# Fitting an antibody to a helix-turn-helix surface

How can an antibody grip a surface where exposed tyrosine and proline rings lie among charged side chains and polar loops? It must cover the rings without leaving nearby polar groups stranded from both water and partners. That is the problem posed by our target, a helix-turn-helix DNA binding domain protein.

Target sequence: MSEPRPIYEIAGDVKDNWSNVSPYAEPYLKAMLTLNSITNYYGQDSAKSIISYFLANAQGWRGPHARRIKAELKELIKNG

Starting antibody variable domains: VH: QVQLQQSRAELARPGASVKMSCKASGYTSPIHVDQWVKQRPGQALEWIGYIFIGYGYPKNNQKFKDKATLTADKSSSTAYMQLSSLTSDDSAVYYCARVHMPGDYWGQGTTLTVSS VL: DIVLTQSPAILSVTPGDSVSLSCRASQSIYKDLHWYQQRSHESPRLLITYATKLASGIPSRFSGNGSGTDFTLNINSVETEDFGMYFCQQVFGSPLTFGGGTKLEIK

Modelled complex:
């Protein structure tokens, strides 16, 4: 297993597989498109916080792609 | 701890424009996204749109695309909504809110009265 | 636009009663529904997210259920501070839309 994908690549995967992005999730998704690693910041906010807010607002995103990508994001912020 | 302070009530004539503000104090979320909502008595709340304050990215409900213009000033953590070409239908209470994951923060509302 | 129809429009109860408020969507919104309370002359307050999840700081006498098109807000043993308006909001699609509200009033 190689290192985790850049956050912006994961965010692109979200865009490709979530045809009706929720208005509540969209701002966090746009922020993720500017991030590389979990140690990055979006302004004063950590990448971990940005991803956490995306996940909280993506509860309406469903299906096998959603499950796969959410699992990847959860691992990225989990530290275990 | 988080407060959204909205500008005071507005009285305007038909055809005019008004610009109201929503200033945040205290820490809210990693992203400062203000939602705007219109409330007329006896009618359902209406979502006007949102603005991403940090980067000034707005998205309007298409119903309001020619009525409401959302802007922001990142340095003061303030969002603005301008309503143009006012009619009596624009008389309402307007709320700004930051609604996301476990909590919500609402301004106190700005009442707009449009009268001839 | 997704239409949310709330019923009843007015519900008159005595403190201590348990009540259920209905919200019906014009199409399936899965569980993408929030509930708000608005007391007289106050801003809305979030009660329930995603049909069933109690928001932070909300008393456990509030609960929600439903999915698809039919949703219910339950209040067990209504307290005097619970009187006011209750709104549902769908967060499934753009534009975000709200129901017309149910007024909970003292009998």
């Amino acid at each position: 297993m190689s290192e985790p994908r850049p956050i912006y690549e994961i965010a692109g995967d979200v865009k490709d597989n979530w045809s009706n992005v929720s208005p509540y999730a969209e701002p966090y998704l746009k922020a993720m498109l500017t991030l590389n690693s979990i140690t990055n910041y979006y302004g004063q906010d950590s990448a971990k916080s940005i991803i956490s807010y995306f996940l909280a607002n993506a509860q309406g995103w469903r299906g096998p792609h959603a499950r796969r990508i959410k699992a990847e994001l959860k691992e990225l912020i989990k530290n275990g | 701890q988080v407060q959204l302070q909205q500008s005071r009530a507005e009285l305007a004539r038909p055809g005019a424009s008004v610009k109201m503000s929503c200033k945040a104090s205290g820490y809210t979320s990693p992203i400062h996204v203000d939602q705007w909502v219109k409330q007329r008595p006896g009618q359902a709340l209406e979502w006007i749109g949102y603005i991403f304050i940090g980067y000034g990215y707005p998205k309007n409900n298409q119903k309001f695309k020619d009525k409401a213009t959302l802007t922001a000033d990142k340095s003061s953590s303030t969002a603005y909504m301008q309503l143009s070409s006012l009619t009596s239908d624009d008389s309402a209470v307007y709320y700004c809110a930051r609604v996301h994951m476990p909590g919500d923060y609402w301004g106190q509302g700005t009442t707009l009265t449009v009268s001839s | 636009d997704i239409v949310l129809t709330q019923s009843p429009a007015i519900l008159s109860v005595t403190p201590g009663d348990s009540v259920s408020l209905s919200c019906r969507a014009s199409q399936s919104i899965y569980k993408d529904l929030h509930w708000y309370q608005q007391r007289s002359h106050e801003s809305p307050r979030l009660l329930i997210t995603y049909a069933t999840k109690l928001a932070s700081g909300i008393p456990s006498r509030f609960s929600g259920n439903g999915s698809g098109t039919d949703f219910t807000l339950n209040i067990n043993s209504v307290e005097t501070e619970d009187f006011g308006m209750y709104f549902c909001q769908q967060v499934f699609g753009s534009p975000l839309t709200f129901g017309g509200g149910t007024k909970l009033e003292i009998k």

Numbering runs sequentially along each chain. All structures and binding changes are computed, reflecting a model's assessment of each interface, and none is measured. Each round mutates the running best, initially the starting antibody.

## The hypervariable loops and their partners

Round 1. What do heavy p.Tyr50Asp with light p.Tyr50Trp and p.Ser94Thr do?

Prediction: binding weakens, and no reliable pose emerges. Heavy Tyr50 in CDR-H2 covers the target's Pro23 and Pro27 and hydrogen bonds to its Glu26. Aspartate would plausibly lose that cover and repel Glu26, though the light mutations may contribute.

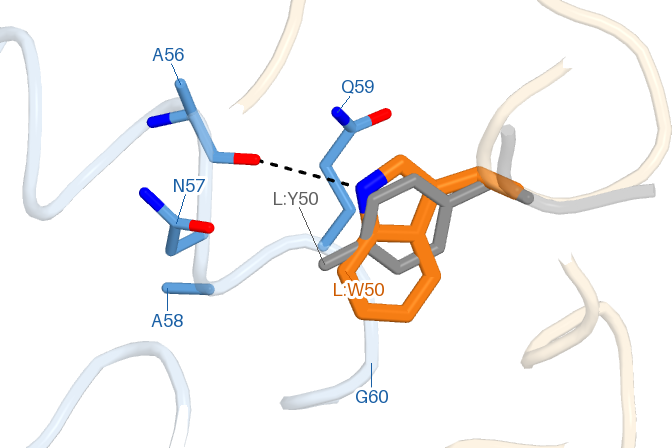
Light p.Tyr50Trp near target Asn57 and Gln59, with the old side chain gray, the new orange and target residues blue. Here and below, any dashes link polar atoms that lie close in one sampled model; the discussion ignores those that don't recur across predictions.

Round 2. How do heavy p.Pro30Ile, p.Ile31Leu and p.Tyr55Ala fare?

Prediction: affinity is essentially unchanged, so the running best stays. In CDR-H1, Leu31 spreads over the target's Tyr28, Asp45, Ile50 and Tyr53. Heavy Ala55 scarcely reaches target Tyr42, but heavy Ile30 now rests against it, perhaps compensating.

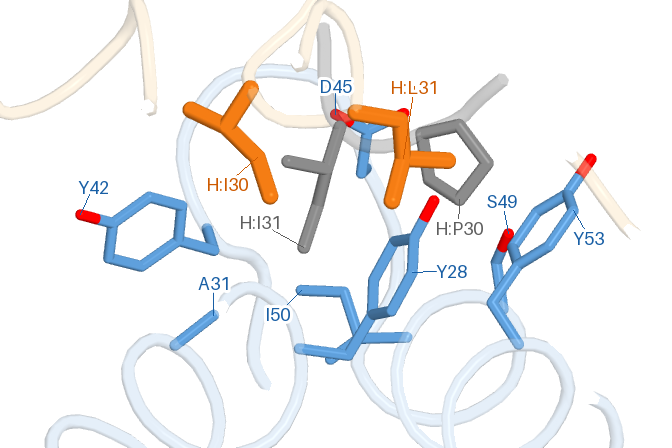
Heavy p.Ile31Leu and p.Pro30Ile near target Tyr42, Asp45 and Ile50.

Round 3. What follows from heavy p.Phe52Leu and p.Met101Gly with light p.Tyr30Ser?

Prediction: a gain, and a new running best. Heavy Leu52 keeps target Pro27 but releases Tyr42, while heavy Gly101 gives up packing on target Ala56. Light Ser30 trades contact with target Arg62 for a hydrogen bond to the Gly60 backbone, and heavy Gln35 gains one to target Tyr24. Smaller side chains may let the surfaces settle together.

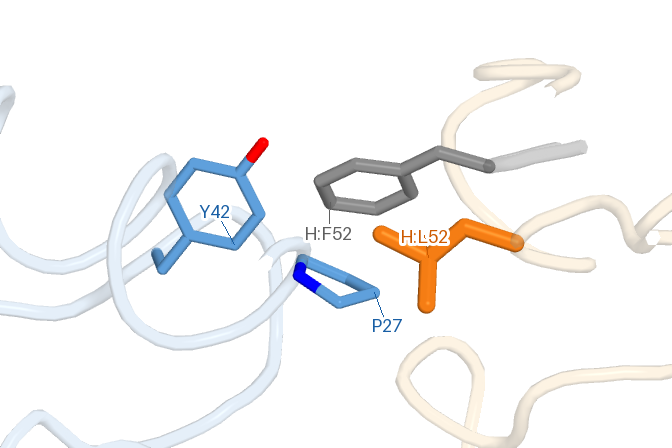
Heavy p.Phe52Leu beside target Pro27 and Tyr42.

Round 4. Do heavy p.Ile31Leu and p.Tyr55Phe make a difference?

Prediction: little changes, and neither is kept. Heavy Leu31 retains most of isoleucine's contacts. Heavy Phe55 loses hydrogen bonds to the target's Asp45 and Tyr42 backbone but lies against its Lys30 and Tyr42, suggesting the hydroxyl is dispensable.

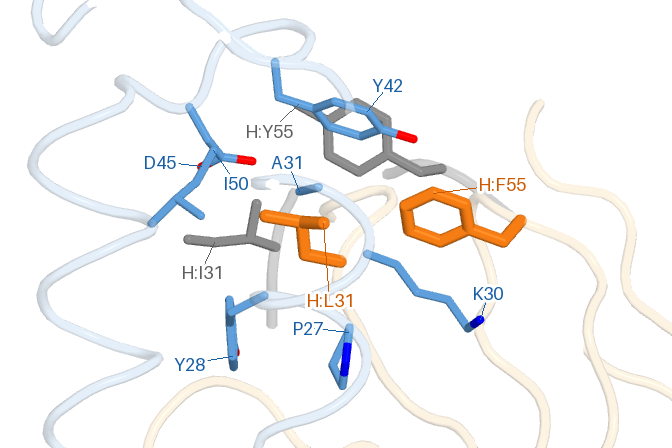
Heavy p.Ile31Leu and p.Tyr55Phe near target Lys30, Tyr42 and Asp45.

Round 5. What about heavy p.Leu52Tyr and p.Tyr55Phe with light p.Phe92Ser?

Prediction: a large loss, with no dependable pose. Since round 4 tolerates Phe55, suspicion falls on the others. Heavy Tyr52 brings a polar tip toward target Pro27, and light Ser92 removes a ring from target Asn20.

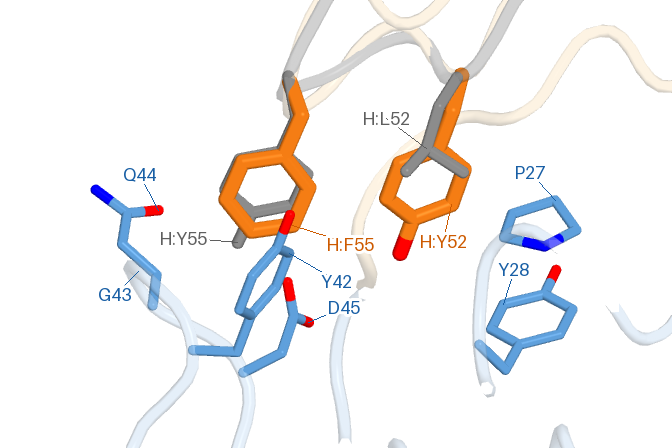
Heavy p.Tyr55Phe and p.Leu52Tyr, overlaid on the earlier pose near target Pro27 and Tyr42.

## Around the target's Pro23, Tyr24 and Pro27

Round 6. How does the site receive heavy p.Val33Pro with light p.Val91Asp and p.Ser94Phe?

Prediction: affinity falls sharply, and the antibody cannot be placed confidently. Light Val91 in CDR-L3 sits against target Tyr24, where burying a carboxylate could be costly. The other two positions only graze the target, but proline or added bulk could also disturb the fit.

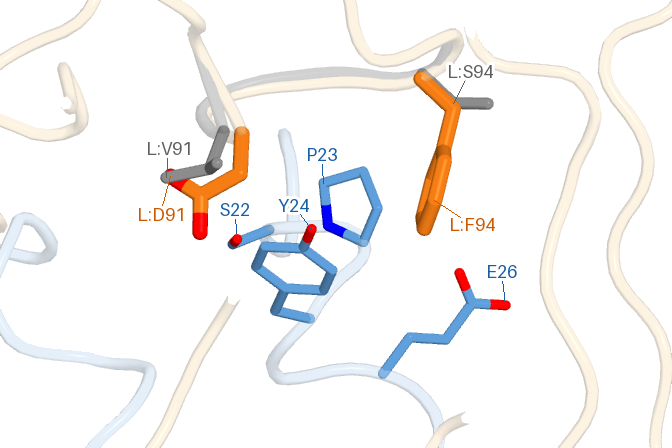
Light p.Val91Asp and p.Ser94Phe, overlaid on the earlier pose near target Pro23 and Tyr24.

Round 7. What happens with heavy p.Ile31Tyr and p.Tyr50Leu plus light p.Leu96Trp?

Prediction: binding is much weaker, and the pose is uncertain. Heavy Ile31 nestles among the target's Tyr28, Tyr42 and Ile50, and light Leu96 against its Pro23 and Tyr24. Large rings may crowd both spots, while heavy Leu50 cannot keep tyrosine's hydrogen bond to the target's Pro23 backbone.

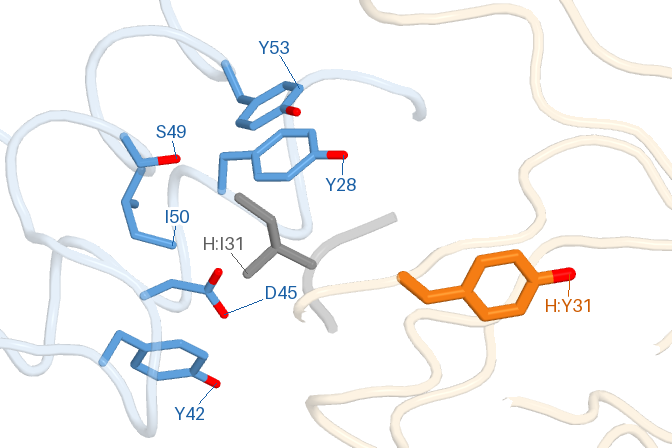
Heavy p.Ile31Tyr, overlaid on the earlier pose near target Tyr28, Tyr42 and Ile50.

## The flanks at target Tyr42 and Gln59

Round 8. What comes of pairing heavy p.Tyr55Phe with light p.Tyr50Thr?

Prediction: a steep loss, leaving no trustworthy pose. Given round 4, light Thr50 is the likelier cause. Threonine probably cannot replace the broad face that this CDR-L2 tyrosine lays against target Gln59.

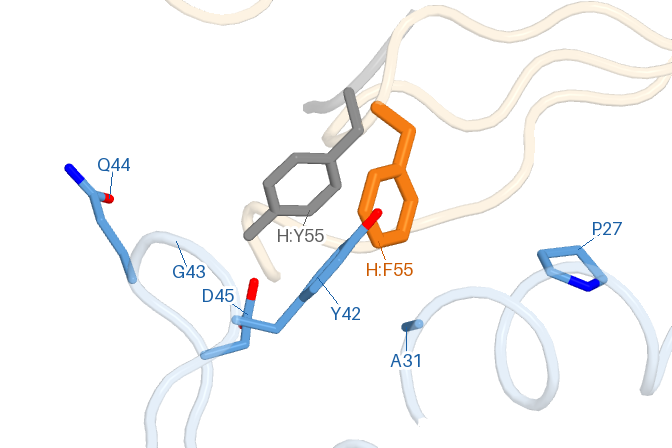
Heavy p.Tyr55Phe, overlaid on the earlier pose near target Tyr42 and Asp45.

Round 9. Where do heavy p.Tyr57Gly with light p.Ser30Gln and p.Leu96Tyr lead?

Prediction: affinity drops, and the pose shifts. Heavy Gly57 abandons target Lys30, and light Tyr96 keeps target Tyr24 but loses Pro23. Light Gln30 bonds to target Arg62 instead of Gly60, apparently too little compensation.

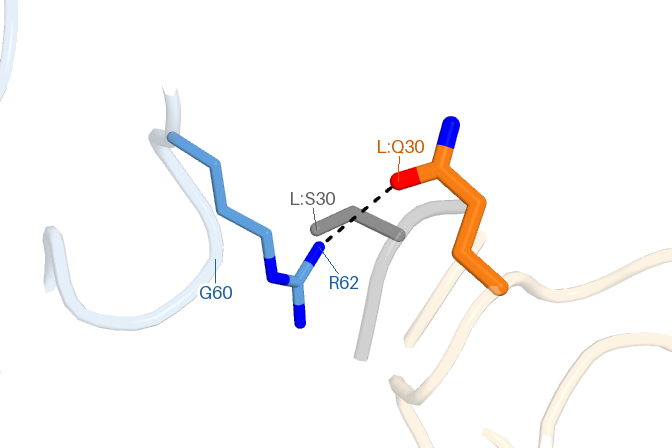
Light p.Ser30Gln beside target Gly60 and Arg62.

Round 10. How do heavy p.Tyr55Arg and light p.Phe92Trp compare?

Prediction: weaker binding. Heavy Arg55 still touches target Tyr42, but loses tyrosine's hydrogen bonds and forms no salt bridge with target Asp45. Light Trp92 stays on target Asn20 without the former backbone hydrogen bond. Either change could be responsible.

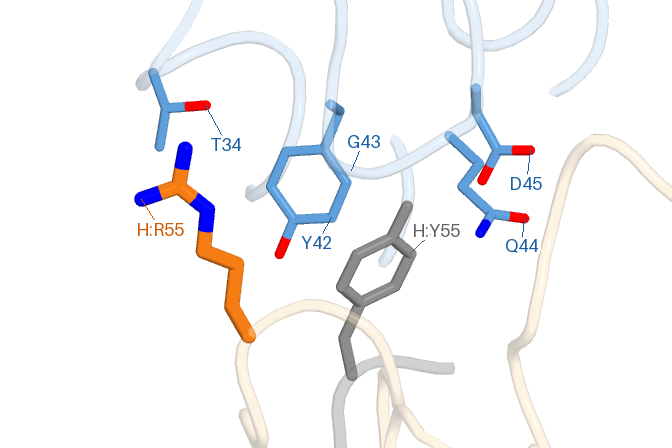
Heavy p.Tyr55Arg near target Tyr42 and Asp45.

Round 11. What is the effect of light p.Ser30Tyr and p.Tyr50Gln?

Prediction: affinity is greatly reduced, and no convincing pose appears. Tyr30 displaces the serine bonded to the target's Gly60 backbone, although the starting antibody accommodates tyrosine there. As in round 8, removing the ring from target Gln59 may matter more.

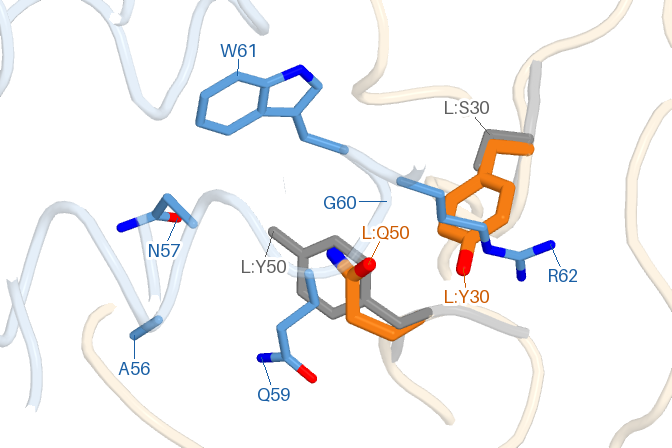
Light p.Ser30Tyr and p.Tyr50Gln, overlaid on the earlier pose near target Gln59 and Gly60.

## The heavy loops and the light chain's edge

Round 12. What do heavy p.Val33Ile and light p.Lys53Gln bring?

Prediction: stronger binding, and both join the running best. Where heavy Val33 only brushes the target, isoleucine's extra carbon lets it reach Tyr24, Pro27 and Tyr28, plausibly filling a gap. Light Gln53 preserves the hydrogen bond to target Gln59 without a charge.

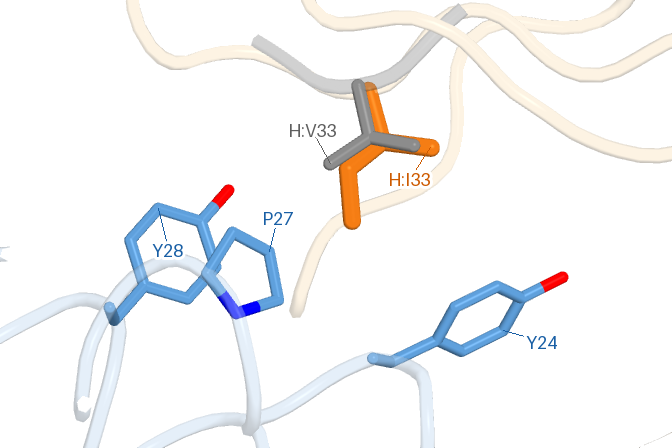
Heavy p.Val33Ile beside target Tyr24, Pro27 and Tyr28.

Round 13. How do heavy p.Leu52Ser and light p.Tyr50Phe work out?

Prediction: a loss. Light Phe50 keeps target Gln59 and adds Ala56 and Asn57, but heavy Ser52 lets go of target Pro27. Uncovering that nonpolar ring seems the likelier cost, and neighboring heavy Tyr55 also loses its hydrogen bonds.

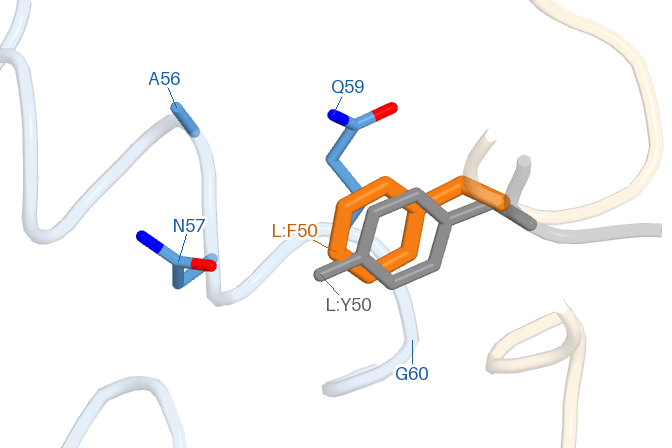
Light p.Tyr50Phe near target Ala56, Asn57 and Gln59.

Round 14. What results from heavy p.Gly54Glu and p.Tyr55Phe with light p.Gly93Thr?

Prediction: affinity rises, and all three carry forward. Heavy Glu54 packs against and hydrogen bonds to target Tyr42, where glycine makes no lasting contact. Heavy Phe55 exchanges hydrogen bonds for packing across target Pro27, Lys30 and Tyr42, while light Thr93 hardly touches. The two CDR-H2 mutations may share tyrosine's polar and nonpolar jobs.

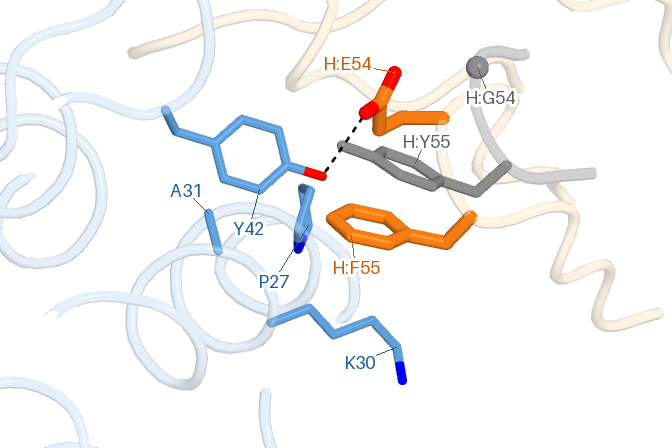
Heavy p.Tyr55Phe and p.Gly54Glu near target Lys30 and Tyr42, with the earlier binder overlaid on the new pose.

Round 15. What about heavy p.Ile31Leu alongside heavy p.Pro102Leu?

Prediction: binding strengthens, updating the running best. Leu31 keeps most of isoleucine's packing and adds a backbone hydrogen bond to target Tyr28. In CDR-H3, Leu102 meets target Ala56 where proline meets Tyr53. Leu31 accompanies no gain in rounds 2 and 4, so Leu102 or the changed surroundings may matter.

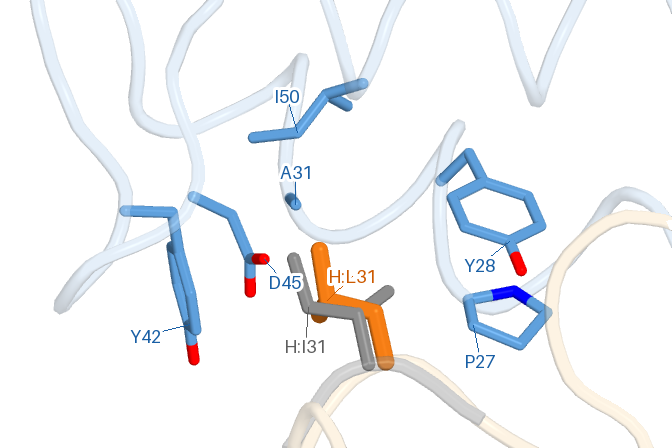
Heavy p.Ile31Leu among target Tyr28, Ala31, Tyr42 and Ile50.

Round 16. How does the interface respond to light p.Asp32His and p.Gln89Phe?

Prediction: reduced affinity. Light His32 adds contacts with target Asn57 and Gln59, while light Phe89 remains marginal to target Tyr24. The heavy chain, however, loses backbone hydrogen bonds to target Tyr28 and Asn57 and its packing on Ala56, perhaps outweighing those additions.

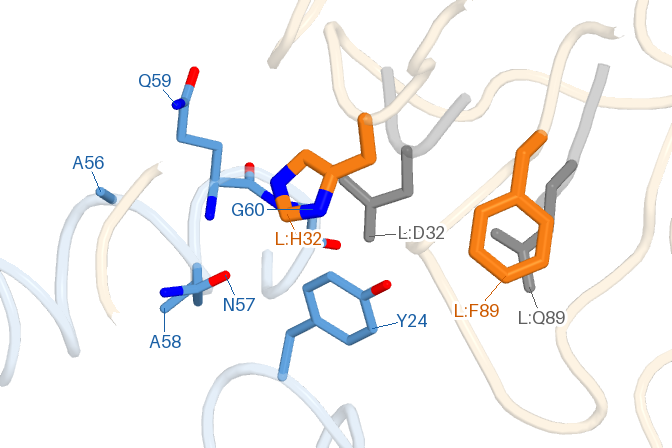
Light p.Asp32His and p.Gln89Phe near target Tyr24, Gln59 and Gly60.

Round 17. What do heavy p.Leu31Tyr and p.Tyr57Asp do together?

Prediction: a large loss. Heavy Tyr31 loses target Ala31 and the backbone hydrogen bond to target Tyr28. Heavy Asp57 forms a salt bridge with target Lys30 but approaches Glu26, which tyrosine covers without a charge. Repulsion and a poorer fit may both contribute.

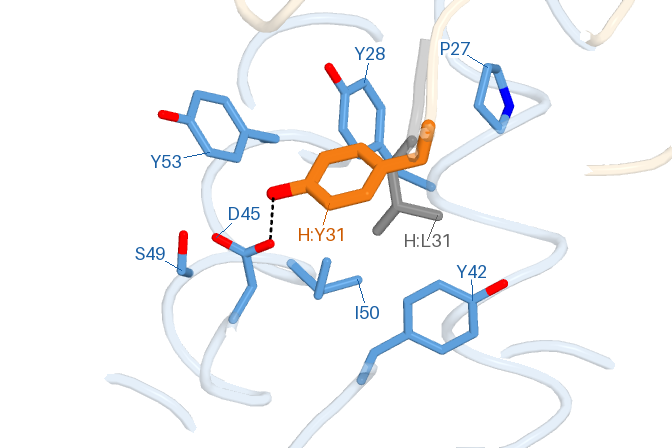
Heavy p.Leu31Tyr among target Tyr28, Tyr42 and Ile50.

## What the target wants

The best design comes from round 15 and also carries the mutations of rounds 3, 12 and 14. It is predicted to bind far more strongly than the start, with a confidently modelled interface.

Final sequences: VH: QVQLQQSRAELARPGASVKMSCKASGYTSPLHIDQWVKQRPGQALEWIGYILIEFGYPKNNQKFKDKATLTADKSSSTAYMQLSSLTSDDSAVYYCARVHGLGDYWGQGTTLTVSS VL: DIVLTQSPAILSVTPGDSVSLSCRASQSISKDLHWYQQRSHESPRLLITYATQLASGIPSRFSGNGSGTDFTLNINSVETEDFGMYFCQQVFTSPLTFGGGTKLEIK

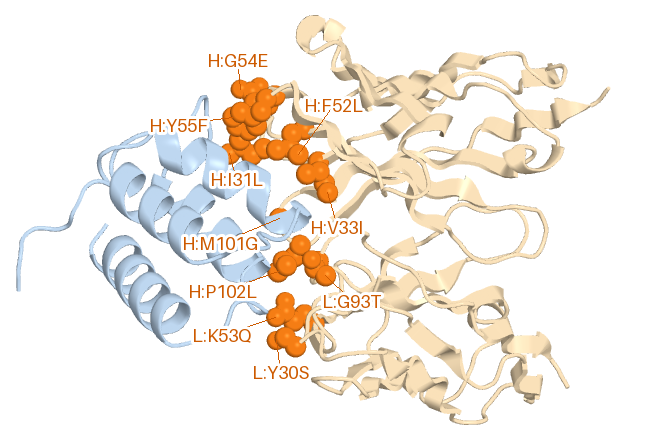
The final complex, with the target pale blue, the binder pale orange and side chains differing from the start as orange spheres.

Mutations always arrive in groups, so individual preferences are inferences. The predictions favor medium aliphatic side chains over the target's rings: heavy Leu31 among Tyr28, Tyr42 and Ile50, heavy Ile33 and Leu52 on Pro27, and light Val91 and Leu96 on Tyr24. In CDR-H3, they favor Gly101 bonding through its backbone to target Tyr28 and Asn57, with Leu102 on target Ala56.

Around this core, they favor aromatic faces: heavy Tyr50 by target Pro23 and Glu26, heavy Phe55 and Tyr57 along target Lys30, and light Tyr50 against target Gln59. Polar partners complete the fit, with heavy Gln35 at target Tyr24, heavy Glu54 at target Tyr42, and light Ser30, Asp32 and Gln53 along the target's loop from Gln59 to Arg62.

They disfavor acids near the target's Glu26 or Tyr24, bulky rings at heavy 31 or light 96, serine at heavy 52, and removing the ring from either chain's position 50.